# Nanobody changes at the surface of a cyanobacterial cupin

A phenylalanine on a β-strand marks this site, its aromatic ring lying among charged side chains and near a loop that carries a leucine. The target is a Cupin 2 conserved barrel domain protein from Cyanophyceae, and the binder is a 121-residue nanobody. All structures and binding effects described here are computed predictions, and none is measured.

Target sequence: MVATLASPPTTSIHLPDLIQYPASGVYSRILARDAVCRSSLFCLTAGTEIDKHTAPHNATIHIVEGAGKLTFQNEARFLEAGRFITVPAQIPYAIKALSNMTFVLTHSVNI

Starting nanobody: DVQLQESGGGSVQAGGSLTLSCTASGLVAGIGLAGWYRQAPGKERELIATILSRGTISYKDSVQGRFIITRDNTGDNTKSTVTLQMNRLKPEDTAVYYCNTMDSKTSKETWGQGTRVTVSS

Predicted structure:
Amino acid sequence: MVATLASPPTTSIHLPDLIQYPASGVYSRILARDAVCRSSLFCLTAGTEIDKHTAPHNATIHIVEGAGKLTFQNEARFLEAGRFITVPAQIPYAIKALSNMTFVLTHSVNI
Amino acid sequence: DVQLQESGGGSVQAGGSLTLSCTASGLVAGIGLAGWYRQAPGKERELIATILSRGTISYKDSVQGRFIITRDNTGDNTKSTVTLQMNRLKPEDTAVYYCNTMDSKTSKETWGQGTRVTVSS
Repeated sequence: MVATLASPPTTSIHLPDLIQYPASGVYSRILARDAVCRSSLFCLTAGTEIDKHTAPHNATIHIVEGAGKLTFQNEARFLEAGRFITVPAQIPYAIKALSNMTFVLTHSVNI
Repeated sequence: DVQLQESGGGSVQAGGSLTLSCTASGLVAGIGLAGWYRQAPGKERELIATILSRGTISYKDSVQGRFIITRDNTGDNTKSTVTLQMNRLKPEDTAVYYCNTMDSKTSKETWGQGTRVTVSS
């Protein structure tokens, strides 16, 4: 049943239902978007690397499941379910999935 | 800190089996992930199997169904053993095998010295 709403509907997503791991590489999709933020789901098959890069916007990374390694500024951080990471705009970082790993990336607008 | 000791390498004919063992000692309670890598001659080191502290296991496609990673934390609380059972070995599995751990809180990565596996046809 689709009910009439008195206000804009909220987004409610059960992330385990969306998790998919390709044979290799990355599966991604947009979860939510508004004027100031975008949230995307990333599913990395074990062994996948997202090479060092910079992004124009501040971001947060929330690990949903699995484990990996985040590398930035000559430091490494262990990634595991429950880990919350902030990445400032213009700071280079790389990600390696050490198991099948899923995270949510949220971009903010850097004014 | 954690210290790693691998054992169980050696030579075997194709189709055979070997079991590698990696004993971690020291501050093992914080290990969030243990894994096995291998490096064949002239190749880059590659991740082949991982086991998380919560038990989730991942394998590289080339070893899926033939290799079994397990972790034993029983007994002495100062030691943890990670085992790689390698079945139906192929000449392509010839490599130096390395045990690796990452600490969940400190993010320290520790490597073993490596153990050689040779599979002859």

Numbering is sequential along each chain, not by an antibody scheme, and every change is in the binder. At the start, binder L33 in CDR1 bridges target F78 and L98, and framework L47 also rests on L98. CDR2 covers the target's loops through T50, L52 and S58. CDR3 surrounds target F78 with M102, S104 and S107, while its E109 forms a salt bridge with target K69. Each mutant is built on and compared with the working design, the best so far.

## 1. R54L + M102A + E109R

The R54L + M102A + E109R mutant is predicted to bind far worse and is dropped. Binder R54 only grazes target A81, whereas M102 lies against target K69 and F78. Alanine probably leaves that surface uncovered, and E109R puts a positive charge where K69 had an acidic partner. The mutant cannot be placed reliably on the target, so both explanations are inferences.

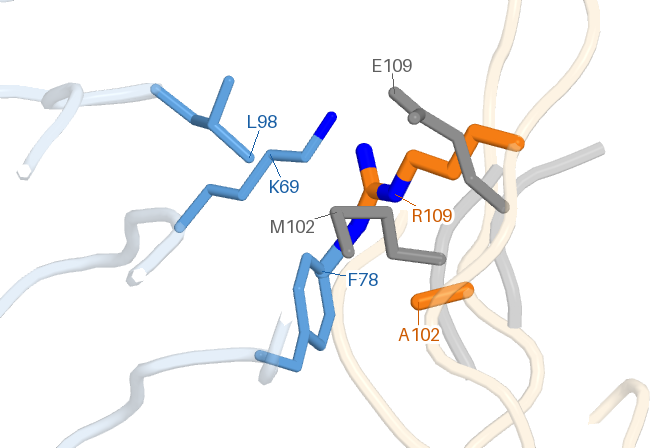
M102A and E109R near target K69, F78 and L98, with old side chains gray, new ones orange and target residues blue. The close-ups each come from a single predicted structure, whose polar contacts are dashed; a bond that most other predictions lack is treated as absent in the text.

## 2. L33Y + T50I + S104H

Applied to the working design, L33Y + T50I + S104H is predicted to disfavor binding. No dependable complex emerges, leaving only the old contacts as evidence. Isoleucine lacks the hydroxyl through which binder T50 bonds to the backbone of target L98. Tyrosine may crowd the space between target F78 and L98, and histidine may not reproduce the serine's hydrogen bond to target E80.

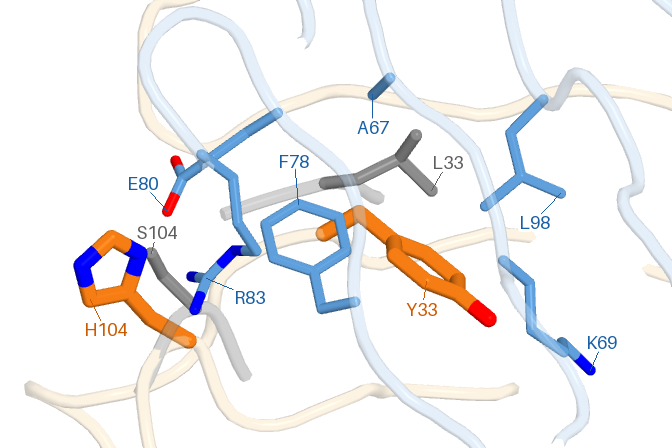
S104H and L33Y with target A67, K69, F78, E80, R83 and L98.

## 3. T50E + D103N + S107R

For binding to the target, T50E + D103N + S107R is predicted to be very harmful. The mutant's position is uncertain. Glutamate would bring a charge against hydrophobic target L98, and arginine would replace a small serine bonded to the F78 backbone, close to positive target R77 and R83. Either could be costly, while binder D103 has little contact to lose.

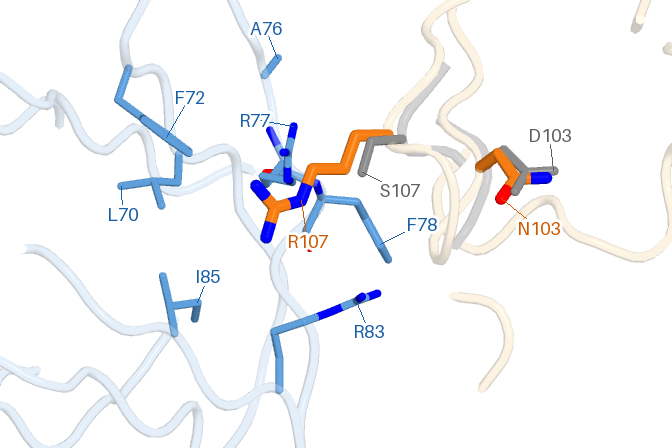
S107R and D103N laid onto the earlier design's pose, with target residues including R77, F78 and R83.

## 4. S58V + S104N

The S58V + S104N mutant is discarded, with much weaker predicted binding. Binder S58 hydrogen-bonds to the backbone of target N100, which a valine side chain cannot do. Binder S104 fits against target F78 and bonds to E80, a geometry the longer asparagine may upset. Without a trustworthy model of the complex, these causes remain tentative.

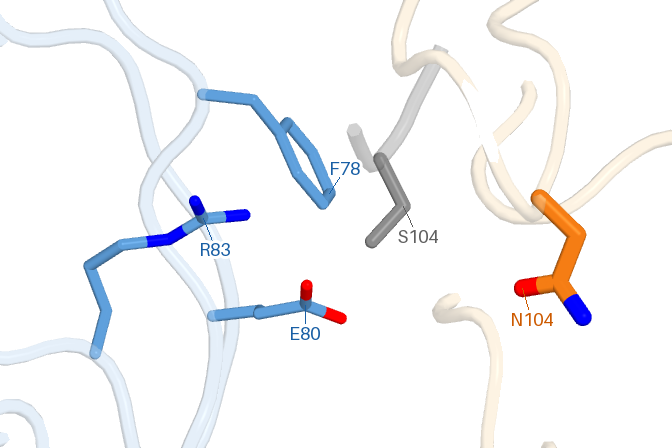
S104N laid onto the earlier design's pose, beside target F78, E80 and R83.

## 5. M102W + S107D

Applied to the working design, M102W + S107D favors predicted binding, and both changes are carried forward. Tryptophan keeps the methionine's contacts with target K69 and F78 and extends to L98. Aspartate preserves the contact with target R77 and the hydrogen bond to the F78 backbone, adding a salt bridge to R83. Broader hydrophobic cover and a complementary charge plausibly outweigh the loss of the bridge between binder E109 and target K69, though their shares cannot be separated.

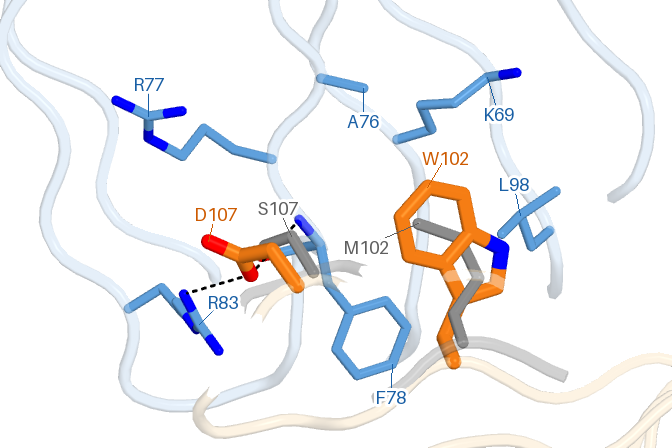
S107D and M102W with target K69, A76, R77, F78, R83 and L98.

## 6. R54V + D103T + S104E

For binding to the target, R54V + D103T + S104E is computed to be harmful. Binder positions 54 and 103 give up only glancing contacts. Glutamate at 104 keeps the backbone hydrogen bond to target R83, but trades the serine's bond to target E80 for a close approach of like charges. That repulsion is the likeliest cause, and the returning salt bridge from binder E109 to target K69 does not compensate.

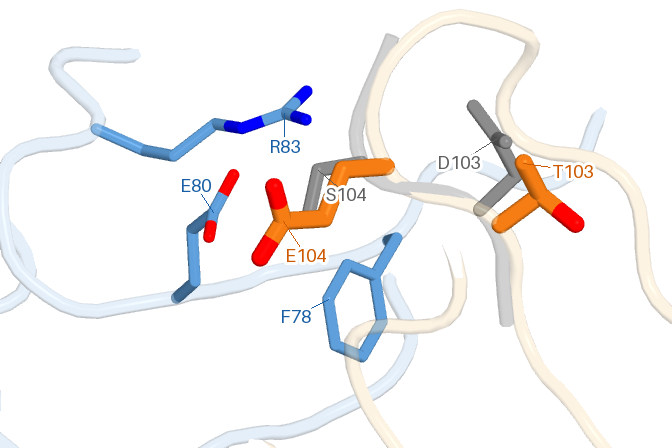
S104E and D103T beside target F78, E80 and R83.

## 7. W102N + D107Q

The W102N + D107Q mutant is expected to bind far worse and is rejected. It has no well-defined placement on the target. Small, polar asparagine is unlikely to span target K69, F78 and L98 as the indole ring does, and neutral glutamine cannot form a salt bridge with target R83.

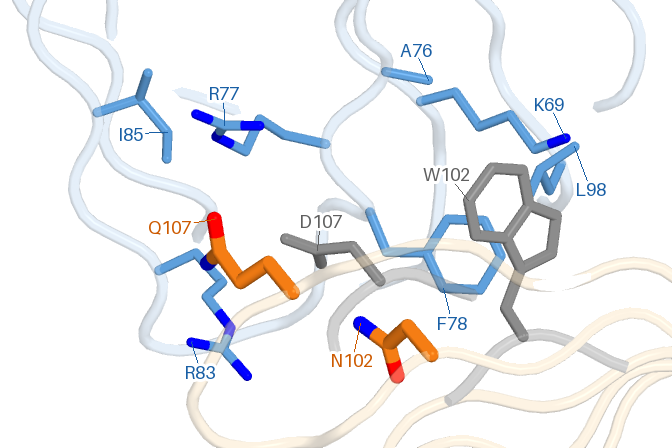
D107Q and W102N with target residues including K69, R77, F78, R83 and L98.

## 8. L33F + T50V

Applied to the working design, L33F + T50V disfavors modelled binding. Phenylalanine meets target F78 and L98 just as leucine does, but binder W102 loses its contact with L98, perhaps through crowding. Valine resembles threonine in shape yet lacks its hydroxyl, so the hydrogen bond to the target L98 backbone disappears and only faint contact remains. Either loss could explain the decline.

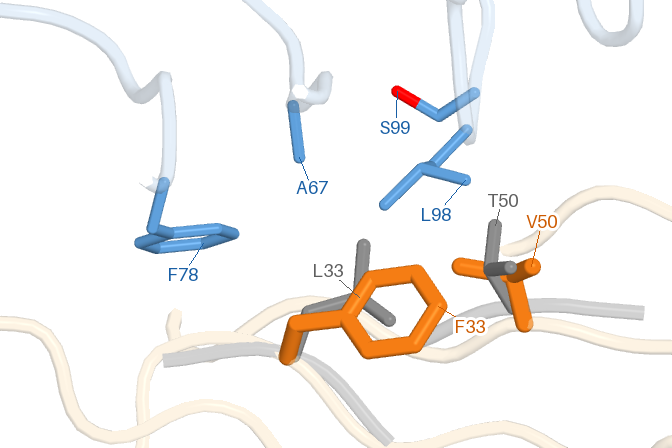
L33F and T50V with target A67, F78, L98 and S99.

## 9. T50N + L52V + S58G

For binding to the target, T50N + L52V + S58G is predicted to be about neutral, and it is not adopted. Asparagine maintains the hydrogen bond to the target L98 backbone. The shorter valine reaches target G66 but not A67, which binder L33 now contacts. Glycine releases target S99 and N100, and binder L47 leaves L98. The interface seems to tolerate trimming here while position 50 keeps its bond.

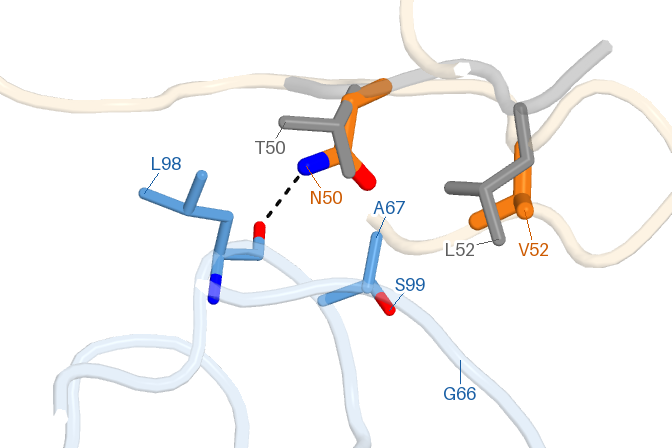
L52V and T50N with target G66, A67, L98 and S99.

## 10. S58H + D103V + S104E

The S58H + D103V + S104E mutant is dropped for weaker predicted binding. Histidine exchanges the serine's contacts with target S99 and N100 for one with A46, and valine makes no lasting contact. Glutamate at 104 again sits near the like charge of target E80. Salt bridges appear from binder R54 to target E80 and from binder E109 to target K69, but apparently cannot offset these costs.

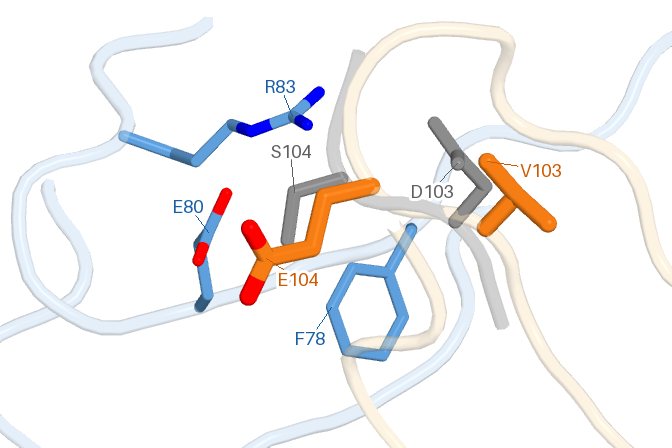
S104E and D103V beside target F78, E80 and R83.

## 11. A29Y + G32E + S53R

Applied to the working design, A29Y + G32E + S53R is predicted to favor binding, and all three changes are kept. Binder positions 29 and 53 have no persistent target contact before or after. Glutamate at 32 lies against target F78, which glycine only brushes, but it also approaches negative E80, and binder S104 loses its hydrogen bond to that residue. The added packing may help, though these mixed contacts do not clearly explain the gain.

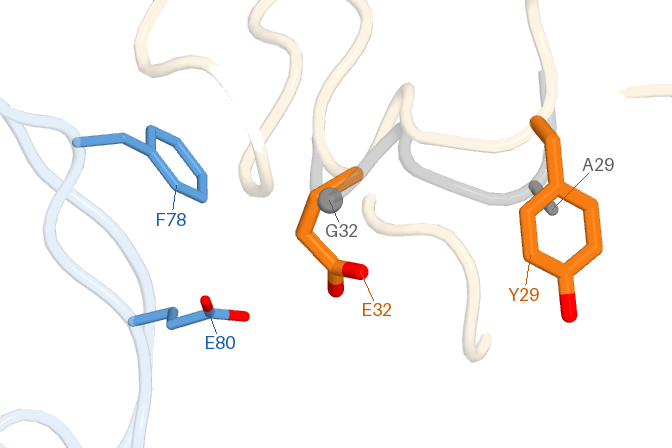
G32E and A29Y with target F78 and E80.

## 12. L33G + T50G + D107S

For binding to the target, L33G + T50G + D107S is expected to be severely harmful. No reliable arrangement of the complex is found. The glycines remove side chains that cover target F78 and L98 and bond to the L98 backbone, and serine forfeits the charge paired with target R83. Serine at 107 is compatible with the starting interface, so the glycines probably contribute to a loss this large.

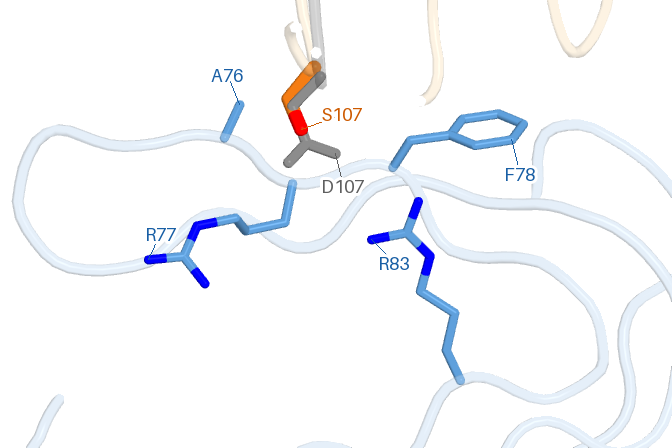
D107S laid onto the earlier design's pose, with target A76, R77, F78 and R83.

## 13. G30N + E32G + R54G

The G30N + E32G + R54G mutant is predicted to bind better and becomes the working design. Binder positions 30 and 54 hold no stable contact, while restoring glycine at 32 removes an acid from beside target E80. That residue now forms a salt bridge with binder R53 and regains its hydrogen bond from S104. Better charge matching plausibly outweighs the losses: binder T50 and S104 no longer pack against target L98 and F78, respectively, and S58 loses its bond to target N100.

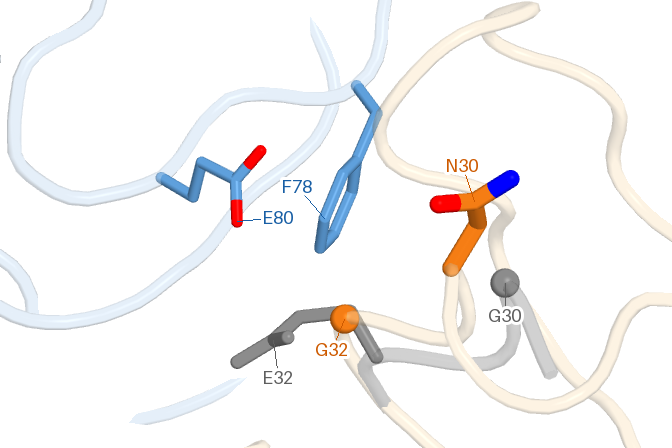
E32G and G30N with target F78 and E80.

## 14. D103S + K108E

Applied to the working design, D103S + K108E is roughly binding-neutral in the prediction and is left out. Binder position 103 only skims target F78 and R83 with either side chain. Position 108 does not engage the target, which probably explains why even a charge reversal matters little.

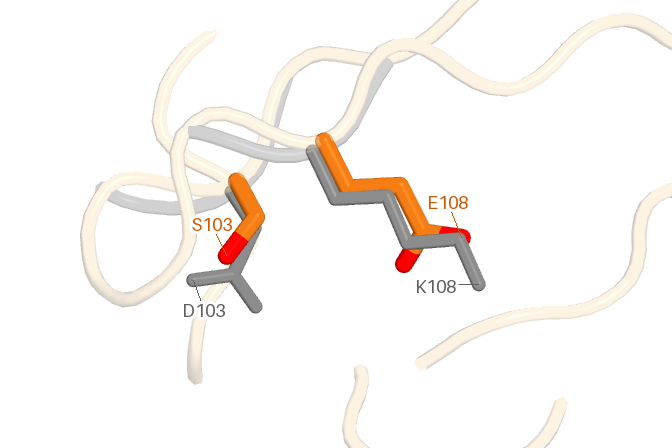
D103S and K108E, with no target residue close enough to be drawn.

## 15. L52F + S104G + D107V

For binding to the target, L52F + S104G + D107V is modelled as harmful. Phenylalanine retains the leucine's contacts with target G66, A67 and S99. Glycine loses the hydrogen bonds to target E80 and R83. Valine rests on target K69, A76, R77 and F78 but offers neither the aspartate's hydrogen bond nor its salt bridge.

The nanobody also shifts: binder L47, T50 and S58 lose their holds on target L98 and S99, and binder R53 nears the like charge of target R83. Nonpolar contact appears a poor substitute for the polar links of CDR3.

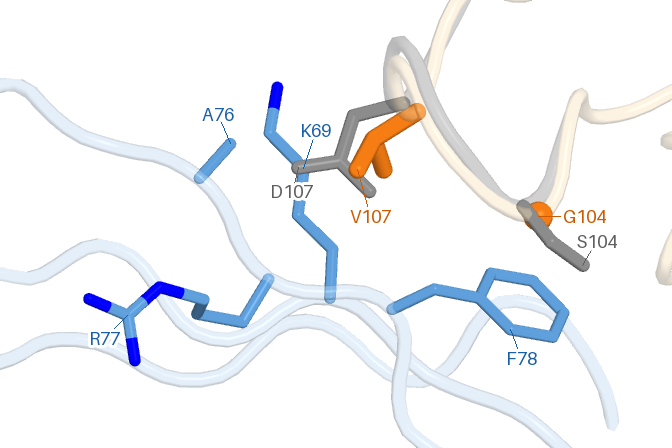
D107V and S104G with target K69, A76, R77 and F78, the old binder laid onto the new pose.

## 16. I57T + D103S

The I57T + D103S mutant shows no clear predicted gain or loss and is not kept. Binder position 57 makes no consistent contact, and 103 stays at the margin. Binder L52 loses target A67 and D107 loses its hydrogen bond to the target F78 backbone, with no evident cost.

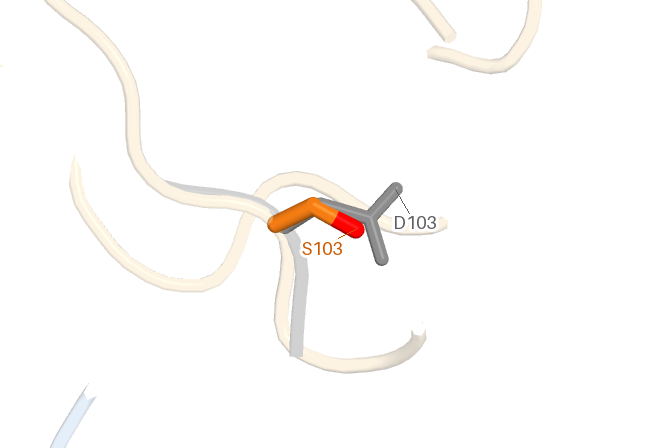
D103S, with no target residue near enough to appear.

## 17. R53S + W102M + D103S

Applied to the working design, R53S + W102M + D103S is predicted to disfavor binding. Serine at 53 abandons the salt bridge with target E80, and methionine reaches target K69 and F78 but not L98. Binder E109 pairs with target K69 again, and D107 now bonds to the F78 backbone through its own backbone. Since D103S appears in two neutral mutants, the changes at 53 and 102 are the likelier causes.

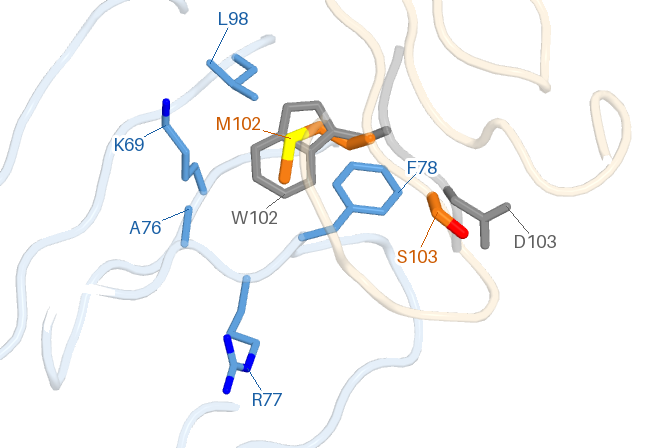
W102M and D103S with target K69, A76, R77, F78 and L98.

## The final design and what the target favors

The best design is mutant 13, with far better predicted binding than the start and an interface modelled with moderate confidence. It carries A29Y + G30N + S53R + R54G + M102W + S107D.

Final nanobody: DVQLQESGGGSVQAGGSLTLSCTASGLVYNIGLAGWYRQAPGKERELIATILRGGTISYKDSVQGRFIITRDNTGDNTKSTVTLQMNRLKPEDTAVYYCNTWDSKTDKETWGQGTRVTVSS

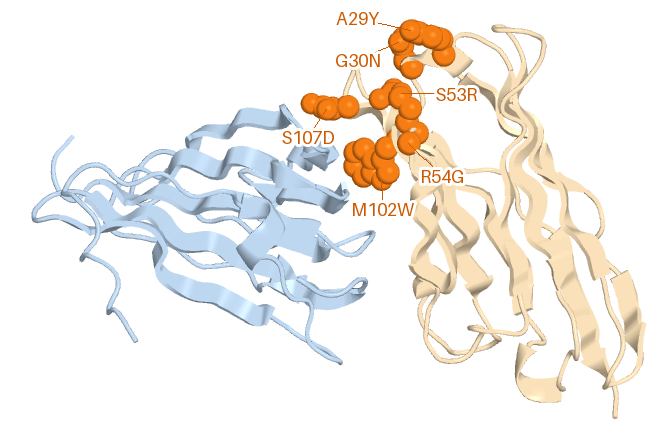
The whole final complex, with the target pale blue, the binder pale orange and side chains that differ from the start as orange spheres.

The predictions favor hydrophobic cover over target F78 and L98, supplied by leucine at binder position 33 and a large aromatic at 102, with L47 and L52 alongside. Polar partners surround this core. Binder position 50 does best with a side chain that bonds to the target L98 backbone, such as threonine or asparagine. Aspartate at 107 complements target R83, while serine at 104 and arginine at 53 suit target E80. Binder positions 57, 103 and 108 appear tolerant, and the salt bridge from E109 seems dispensable.

The predictions disfavor small side chains at 33 and 102, aromatic bulk at 33, nonpolar or acidic residues at 50, and replacement of S104 or D107. Acids near target E80 are also best avoided: both mutants with glutamate at 104 fare worse, and although glutamate at 32 arrives in an improved mutant, the design improves again when it leaves. Because every mutant combines changes, these preferences for single positions remain inferences.